User: A phenylalanine sits on a strand beside glutamate-rich helices in my target, the plasmid stabilization system protein from Hyphomicrobiales. What suits a nanobody aimed there?

Target: MPYRVLFAEDAERDIEDLYRFIAGRDGTETAERILKEIETACADLEEFPARGNIPKELESIGLAEYRELHHKPWRMIYRIMGTDVVVYCVVDGRRDMQTFLERRLIR

Starting nanobody: QLQLVESGGGLVQAGGSMRLSCAASEFTIGLEMGWHRQAPGKQRELVAKIYLGRTYYDDSVKGRFTISRDNTKNTVYLQMNSLKVEDTAVYYCAAIRYGYYGESEYWGQGTQVTVSS

Predicted complex (target, then binder):
């Protein structure tokens, strides 16, 4: 009955980029802590997949099937697909999110 | 392409300890990483896995084995304590990548663990 939380390939790369960036600036201990917090937030979707809000950038263009979790300054963009919760993006939300999400989610 | 290379196997006395390593060619945090084993004449079985910070252990190894991850080295470990003769097997590292075309499985070549009485 619980959902399965999965990372899309682009989100895997996002997480690696995030880890290396934080490790380079703040050290590996800080990077490990932040990564664990993000993992924990995503794992909670196994029980509460609909807890995230719809990103305003996607709602404004009619893509209401996506949801997000926040772990400042990071945004985790995901979709509920049957019994799977697929995370598509893990990114710094202080960037131009409209442009970023259009580029990432339009194929 | 993701490649997995196991190391750390060998001969150990019952009651002893051993740590297996699985070196990955890529960052593994978004992957389901696991250890499987195959004893002679038996089917390959899942021993332990880690995904999104969550771990699973087969009942036969629970409390004795610990899976862990070192992200700085792209390496997953299996710490095996209180080893028994029945733990003798070839141990394989495996990874599952969940992609939009479905899932992909990746396997190492295996490392022999022999527990002597």
């Amino acid at each position: 009955m619980p959902y399965r939380v999965l990372f899309a390939e682009d989100a895997e790369r996002d997480i690696e980029d995030l880890y290396r960036f934080i490790a380079g600036r703040d050290g590996t201990e800080t990077a490990e802590r932040i990564l664990k917090e993000i993992e924990t937030a995503c794992a909670d979707l196994e029980e509460f997949p609909a807890r995230g809000n719809i990103p305003k950038e996607l709602e404004s263009i009619g893509l209401a099937e996506y949801r997000e979790l926040h772990h400042k300054p990071w945004r985790m963009i995901y979709r509920i697909m049957g019994t799977d919760v697929v995370v598509y993006c893990v990114v710094d939300g202080r960037r131009d999110m409209q442009t970023f999400l259009e580029r990432r989610l339009i194929r | 392409q993701l490649q997995l290379v196991e190391s750390g196997g060998g001969l150990v006395q019952a009651g002893g300890s051993m740590r297996l390593s699985c070196a990955a060619s890529e960052f593994t945090i978004g992957l389901e990483m696991g250890w499987h084993r195959q004893a002679p004449g038996k089917q390959r079985e899942l021993v332990a896995k880690i995904y999104l910070g969550r771990t699973y252990y087969d009942d036969s190894v629970k409390g004795r084995f610990t899976i862990s991850r070192d992200n700085t080295k792209n390496t997953v470990y299996l710490q095996m304590n209180s080893l028994k003769v029945e733990d003798t097997a070839v141990y394989y590292c495996a990874a599952i990548r969940y992609g939009y075309y479905g899932e992909s499985e990746y396997w190492g070549q295996g490392t022999q663990v022999t527990v002597s009485s």

Advisor: We can compare each candidate with the best design so far, numbering each chain sequentially rather than by an antibody scheme. All structures and binding outcomes here are computed predictions, not measurements.

User: Does L31D, in CDR1, weaken or strengthen the association?

Advisor: It weakens it, by prediction. Neither this candidate nor the start has a reliable placement on the target, so contacts cannot explain why.

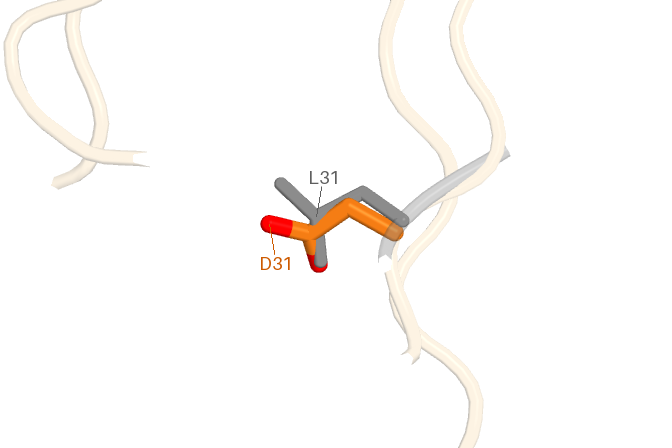
L31D, with the old binder overlaid on the new pose, shows the old side chain gray and the new orange, with no target residue (blue in close-ups) near enough to draw. Throughout, dashed lines are the polar contacts of just the one model drawn; the discussion ignores those that don't recur across predictions.

User: What's the effect of L52G, in CDR2?

Advisor: Negative, as modelled. Glycine removes the side chain and loosens the backbone, but the pose is too uncertain to blame either change.

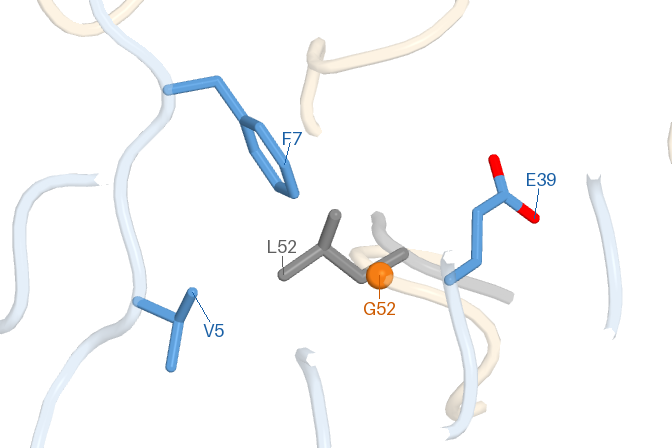
L52G is shown with target V5, F7 and E39.

User: Consider F27I+Y98W, in CDR1 and CDR3. Does it raise, lower or preserve binding?

Advisor: It lowers predicted binding. The docking remains unsettled, and the two mutations' effects cannot be separated.

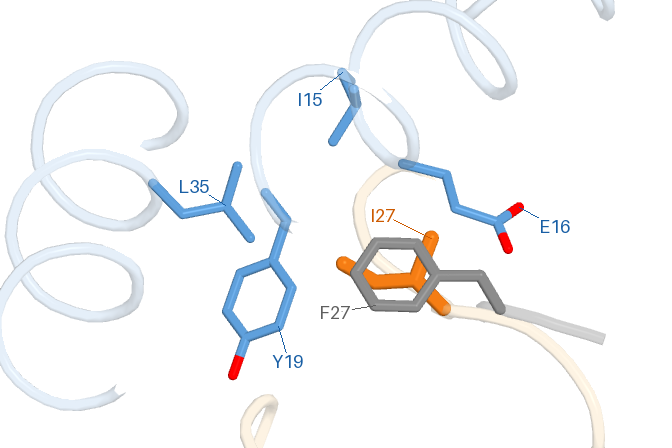
F27I is shown with target I15, E16, Y19 and L35.

User: How would you classify I29Y+L52Q, in CDR1 and CDR2?

Advisor: Affinity-reducing, by prediction. Both positions become more polar, but there are no trustworthy contacts to interpret. We keep the start.

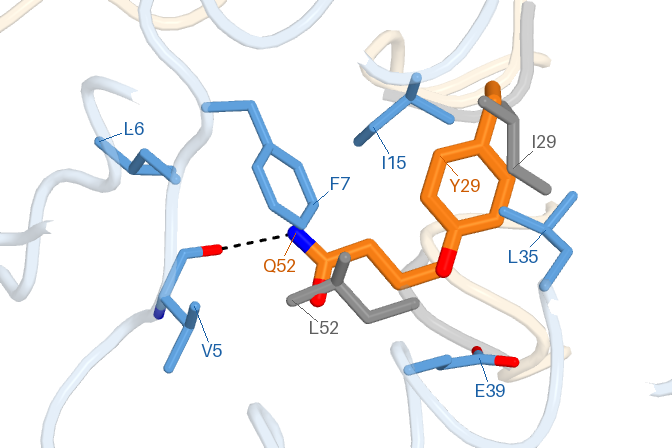
I29Y+L52Q is shown with target V5, F7, I15, L35 and E39.

User: How does L31Y affect recognition of the target?

Advisor: Predicted recognition improves greatly, and L31Y carries forward. The nanobody now has a defined pose, although its Y31 makes no consistent target contact. The ring may help shape the binding loops, but the contacts do not explain the gain.

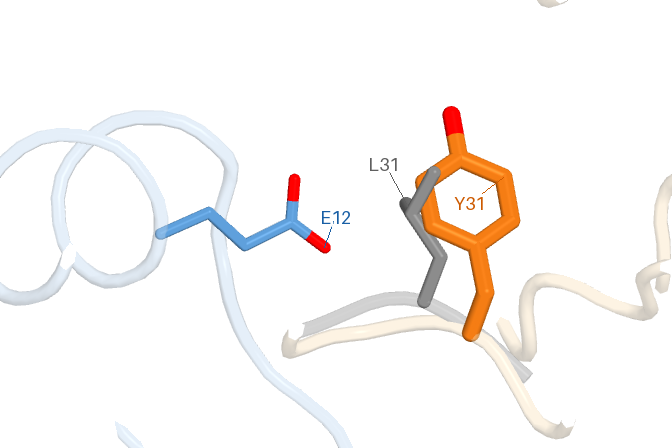
L31Y is shown with target E12.

User: Would adding L52N+Y98H give me a better binder?

Advisor: No, a worse one is expected. Binder L52 rests against target V5, F7 and A43, whereas asparagine hydrogen-bonds to the V5 backbone. Binder Y98 lies against target R4 and L6, and histidine keeps only L6. Lost packing at either position could be responsible, and binder N71 also loses its hold on target E32.

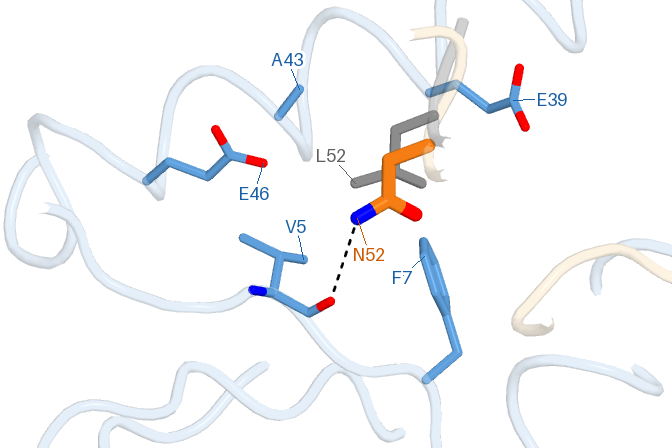
L52N is shown with target V5, F7 and A43.

User: Does R54E, in CDR2, weaken or strengthen the association?

Advisor: It weakens it sharply in the prediction. Binder R54 touches target A43 and forms a salt bridge with target E46. Glutamate leaves no dependable pose, plausibly because it replaces that attraction with repulsion.

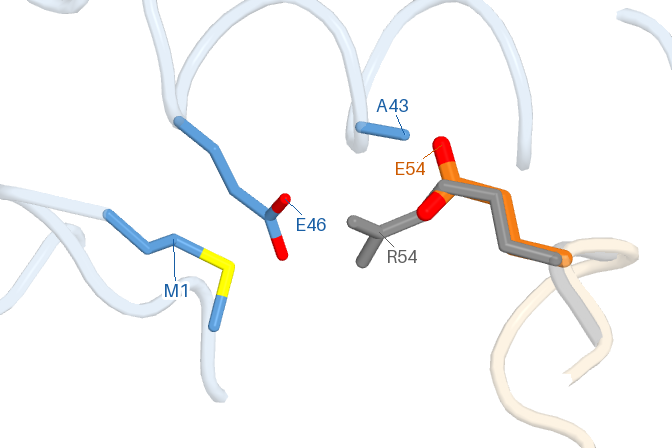
R54E, overlaid on the earlier design's pose, is shown with target M1, A43 and E46.

User: What does Y51E+L52P do?

Advisor: The computed effect is negative, heavily so. Binder Y51, in CDR2, hydrogen-bonds to the backbone of target V5, beside the nonpolar contacts of binder L52. With both replaced, the placement becomes uncertain. The added charge or proline's backbone constraint could each contribute.

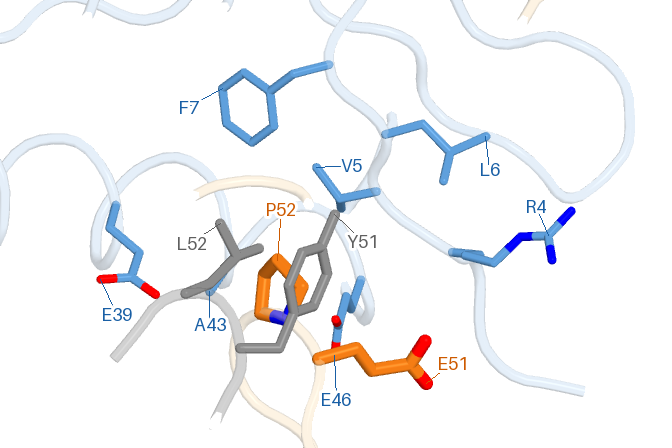
Y51E+L52P is shown with target R4, V5, L6, F7 and A43.

User: Does F27L raise, lower or preserve binding?

Advisor: It lowers modelled binding. Binder F27 lies across I15, E16 and Y19 on a target helix, while leucine finds no lasting contact, suggesting that it lacks the ring's reach. Other contacts shift too, and binder R69 loses its salt bridge with target E39.

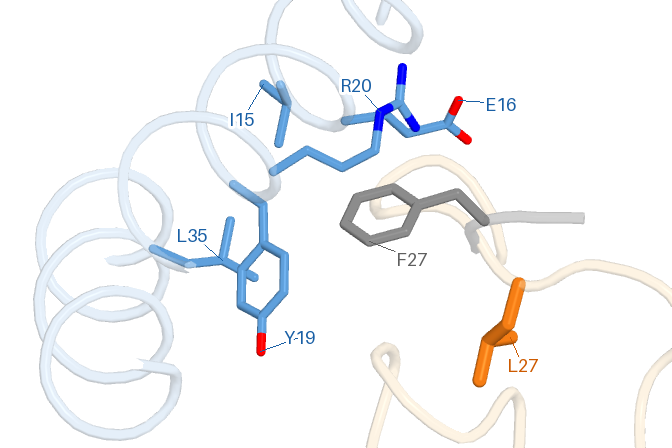
F27L is shown with target I15, E16 and Y19.

User: Is L52W affinity-enhancing, affinity-reducing or neutral?

Advisor: Strongly affinity-reducing, by prediction. Leucine fits against target V5, F7 and A43, but with tryptophan no clear pose emerges. The double ring is probably too bulky for that space between strand and helix.

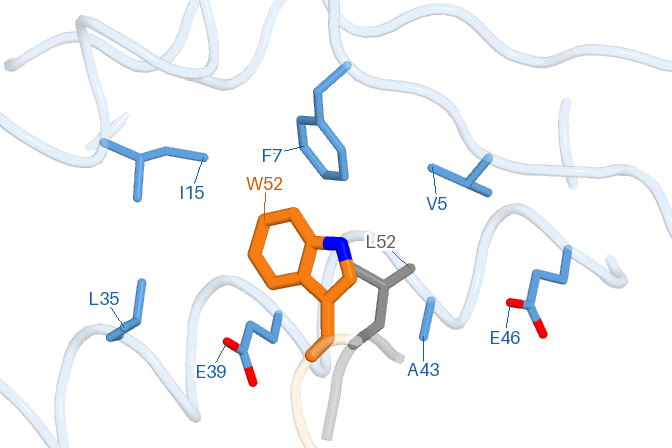
L52W is shown with target V5, F7, E39 and A43.

User: Help me understand what I29Y alone does to recognition.

Advisor: Predicted recognition suffers badly. Binder I29 sits against target E12, I15 and E39, and tyrosine leaves the docking unresolved. Its hydroxyl-tipped ring may be too long or too polar for this spot.

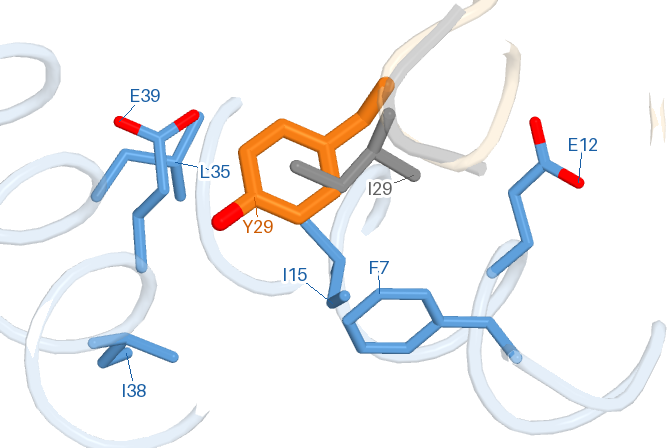
I29Y is shown with target E12, I15, L35, I38 and E39.

User: Would ordering F27Y give me a better binder?

Advisor: No, a far worse one, as modelled. Adding just a hydroxyl to the ring that covers target I15, E16 and Y19 costs the nanobody its defined pose. That group may crowd the interface or be buried without a partner.

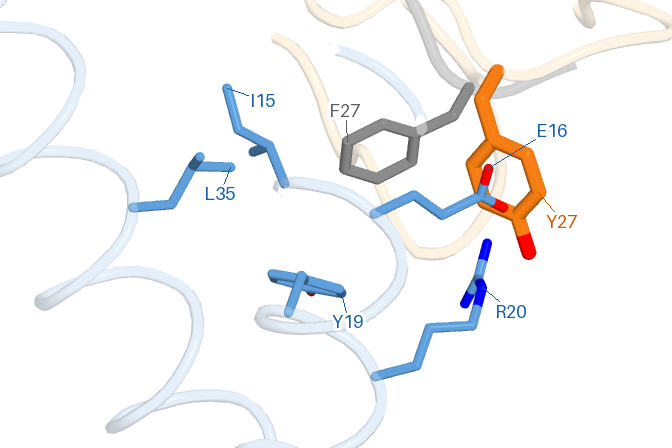
F27Y, overlaid on the earlier design's pose, is shown with target I15, E16, Y19 and L35.

User: Does R54Y weaken or strengthen the association?

Advisor: It greatly weakens the predicted association, leaving no reliable placement. Tyrosine cannot reproduce arginine's salt bridge with target E46. Since neutral and acidic replacements both fare badly, the positive charge itself probably matters.

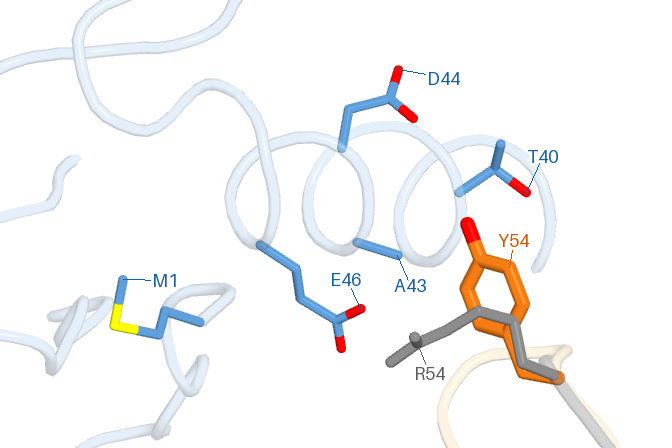
R54Y is shown with target A43, D44 and E46.

User: What's the effect of L52Y+Y100F?

Advisor: Very negative, by prediction, with an uncertain pose. Binder L52 gives way to a ring beside target V5, F7 and A43, while binder Y100, which meets target M81 from CDR3, loses its hydroxyl. Crowding would fit the L52W result, but neither mutation is isolated here.

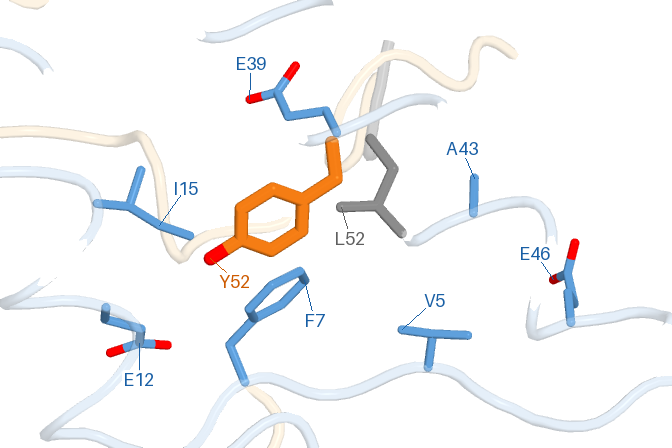
L52Y is shown with target V5, F7, E39 and A43.

User: Consider L52N alone. Does it raise, lower or preserve binding?

Advisor: It lowers computed binding steeply, and no dependable pose remains. A polar amide seems a poor substitute for leucine against target V5, F7 and A43. The drop is larger than for L52N+Y98H, which the contacts do not explain.

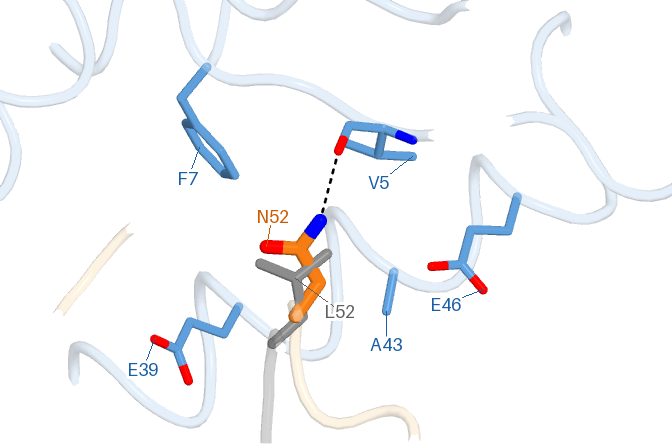
L52N is shown with target V5, F7, E39, A43 and E46.

User: How would you classify G99R, in CDR3?

Advisor: Affinity-enhancing, by prediction, so it joins L31Y in the best design so far. Like glycine, the arginine only grazes target R4 and L6, though binder Y100 gains contact with target D84. A shift in the loop or general attraction to this acidic surface may be the reason.

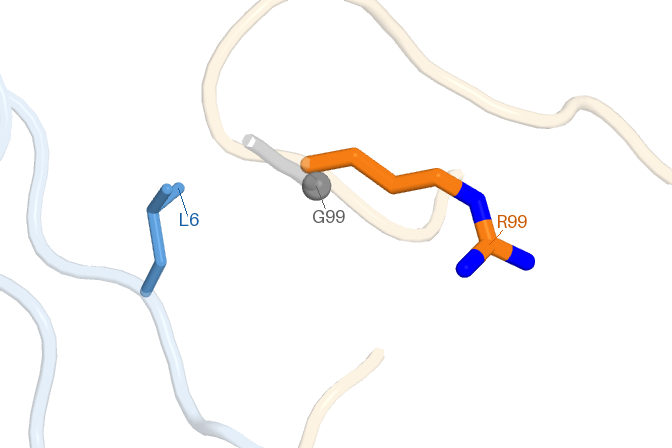
G99R is shown with target L6.

User: How does G30Y, in CDR1, affect recognition?

Advisor: Modelled recognition looks essentially the same, so this candidate is not kept. Glycine just brushes target F7 and E12, while tyrosine presses against both and against target E16, to which it hydrogen-bonds. Binder R99 gains a salt bridge with E12 and a hydrogen bond to the F7 backbone. However, binder I29 trades target E12 and I15 for L35, perhaps offsetting those gains.

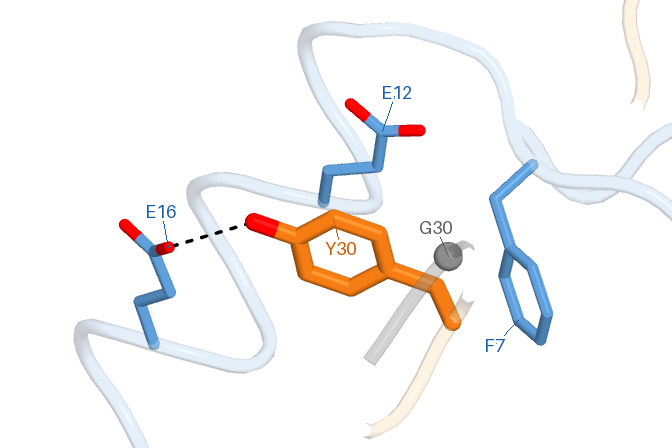
G30Y is shown with target F7, E12 and E16.

User: Would ordering I29F+G30Y give me a better binder than I have now?

Advisor: Yes, a better one is predicted, and both mutations stay. Binder F29 keeps isoleucine's contacts with target I15 and E39, leaves E12, and reaches the nonpolar L35 and I38. Binder Y30 covers target F7 and E12, and binder R99 pairs with E12, although binder R69 loses its salt bridge with target E39. Because G30Y alone is neutral, I29F probably supplies the gain, possibly with help from its neighbour.

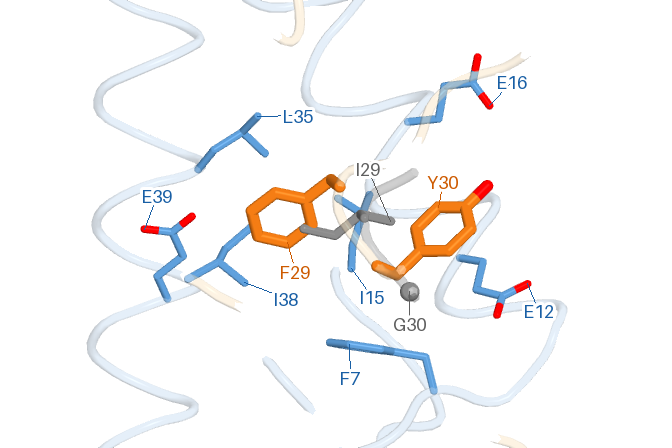
I29F+G30Y is shown with target F7, E12, I15, L35, I38 and E39.

User: Which design comes out best overall?

Advisor: The one carrying I29F+G30Y+L31Y+G99R, which is predicted to bind far better than the start and has a confidently modelled interface.

Its sequence: QLQLVESGGGLVQAGGSMRLSCAASEFTFYYEMGWHRQAPGKQRELVAKIYLGRTYYDDSVKGRFTISRDNTKNTVYLQMNSLKVEDTAVYYCAAIRYRYYGESEYWGQGTQVTVSS

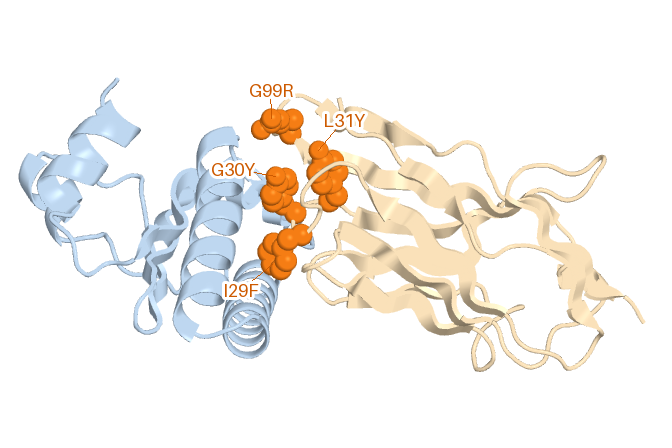
The whole final complex shows the target pale blue and the binder pale orange, with side chains that differ from the start as orange spheres.

User: What does this target want from a binder?

Advisor: The predictions favor nonpolar packing flanked by positive charge. On the binder, F27 and F29 cover the helical surface formed by target I15, Y19, L35 and I38, and the medium-sized L52 fits against target V5, F7 and C42. Binder R54 pairs with target E46, and binder R97 and R99 with target E12.

Binder tyrosines line the target's strands: Y30 meets target F7, Y51 the backbone of target V5, Y98 target R4 and L6, and Y100 target M81, D84 and V86. Tyrosine is also strongly favored at binder position 31, apparently for an indirect reason. In the framework, N71 hydrogen-bonds to target E32.

The predictions argue against tyrosine at binder positions 27 and 29, a smaller side chain at 27, aspartate at 31, glycine or polar or bulky residues at 52, and losing the positive charge at 54.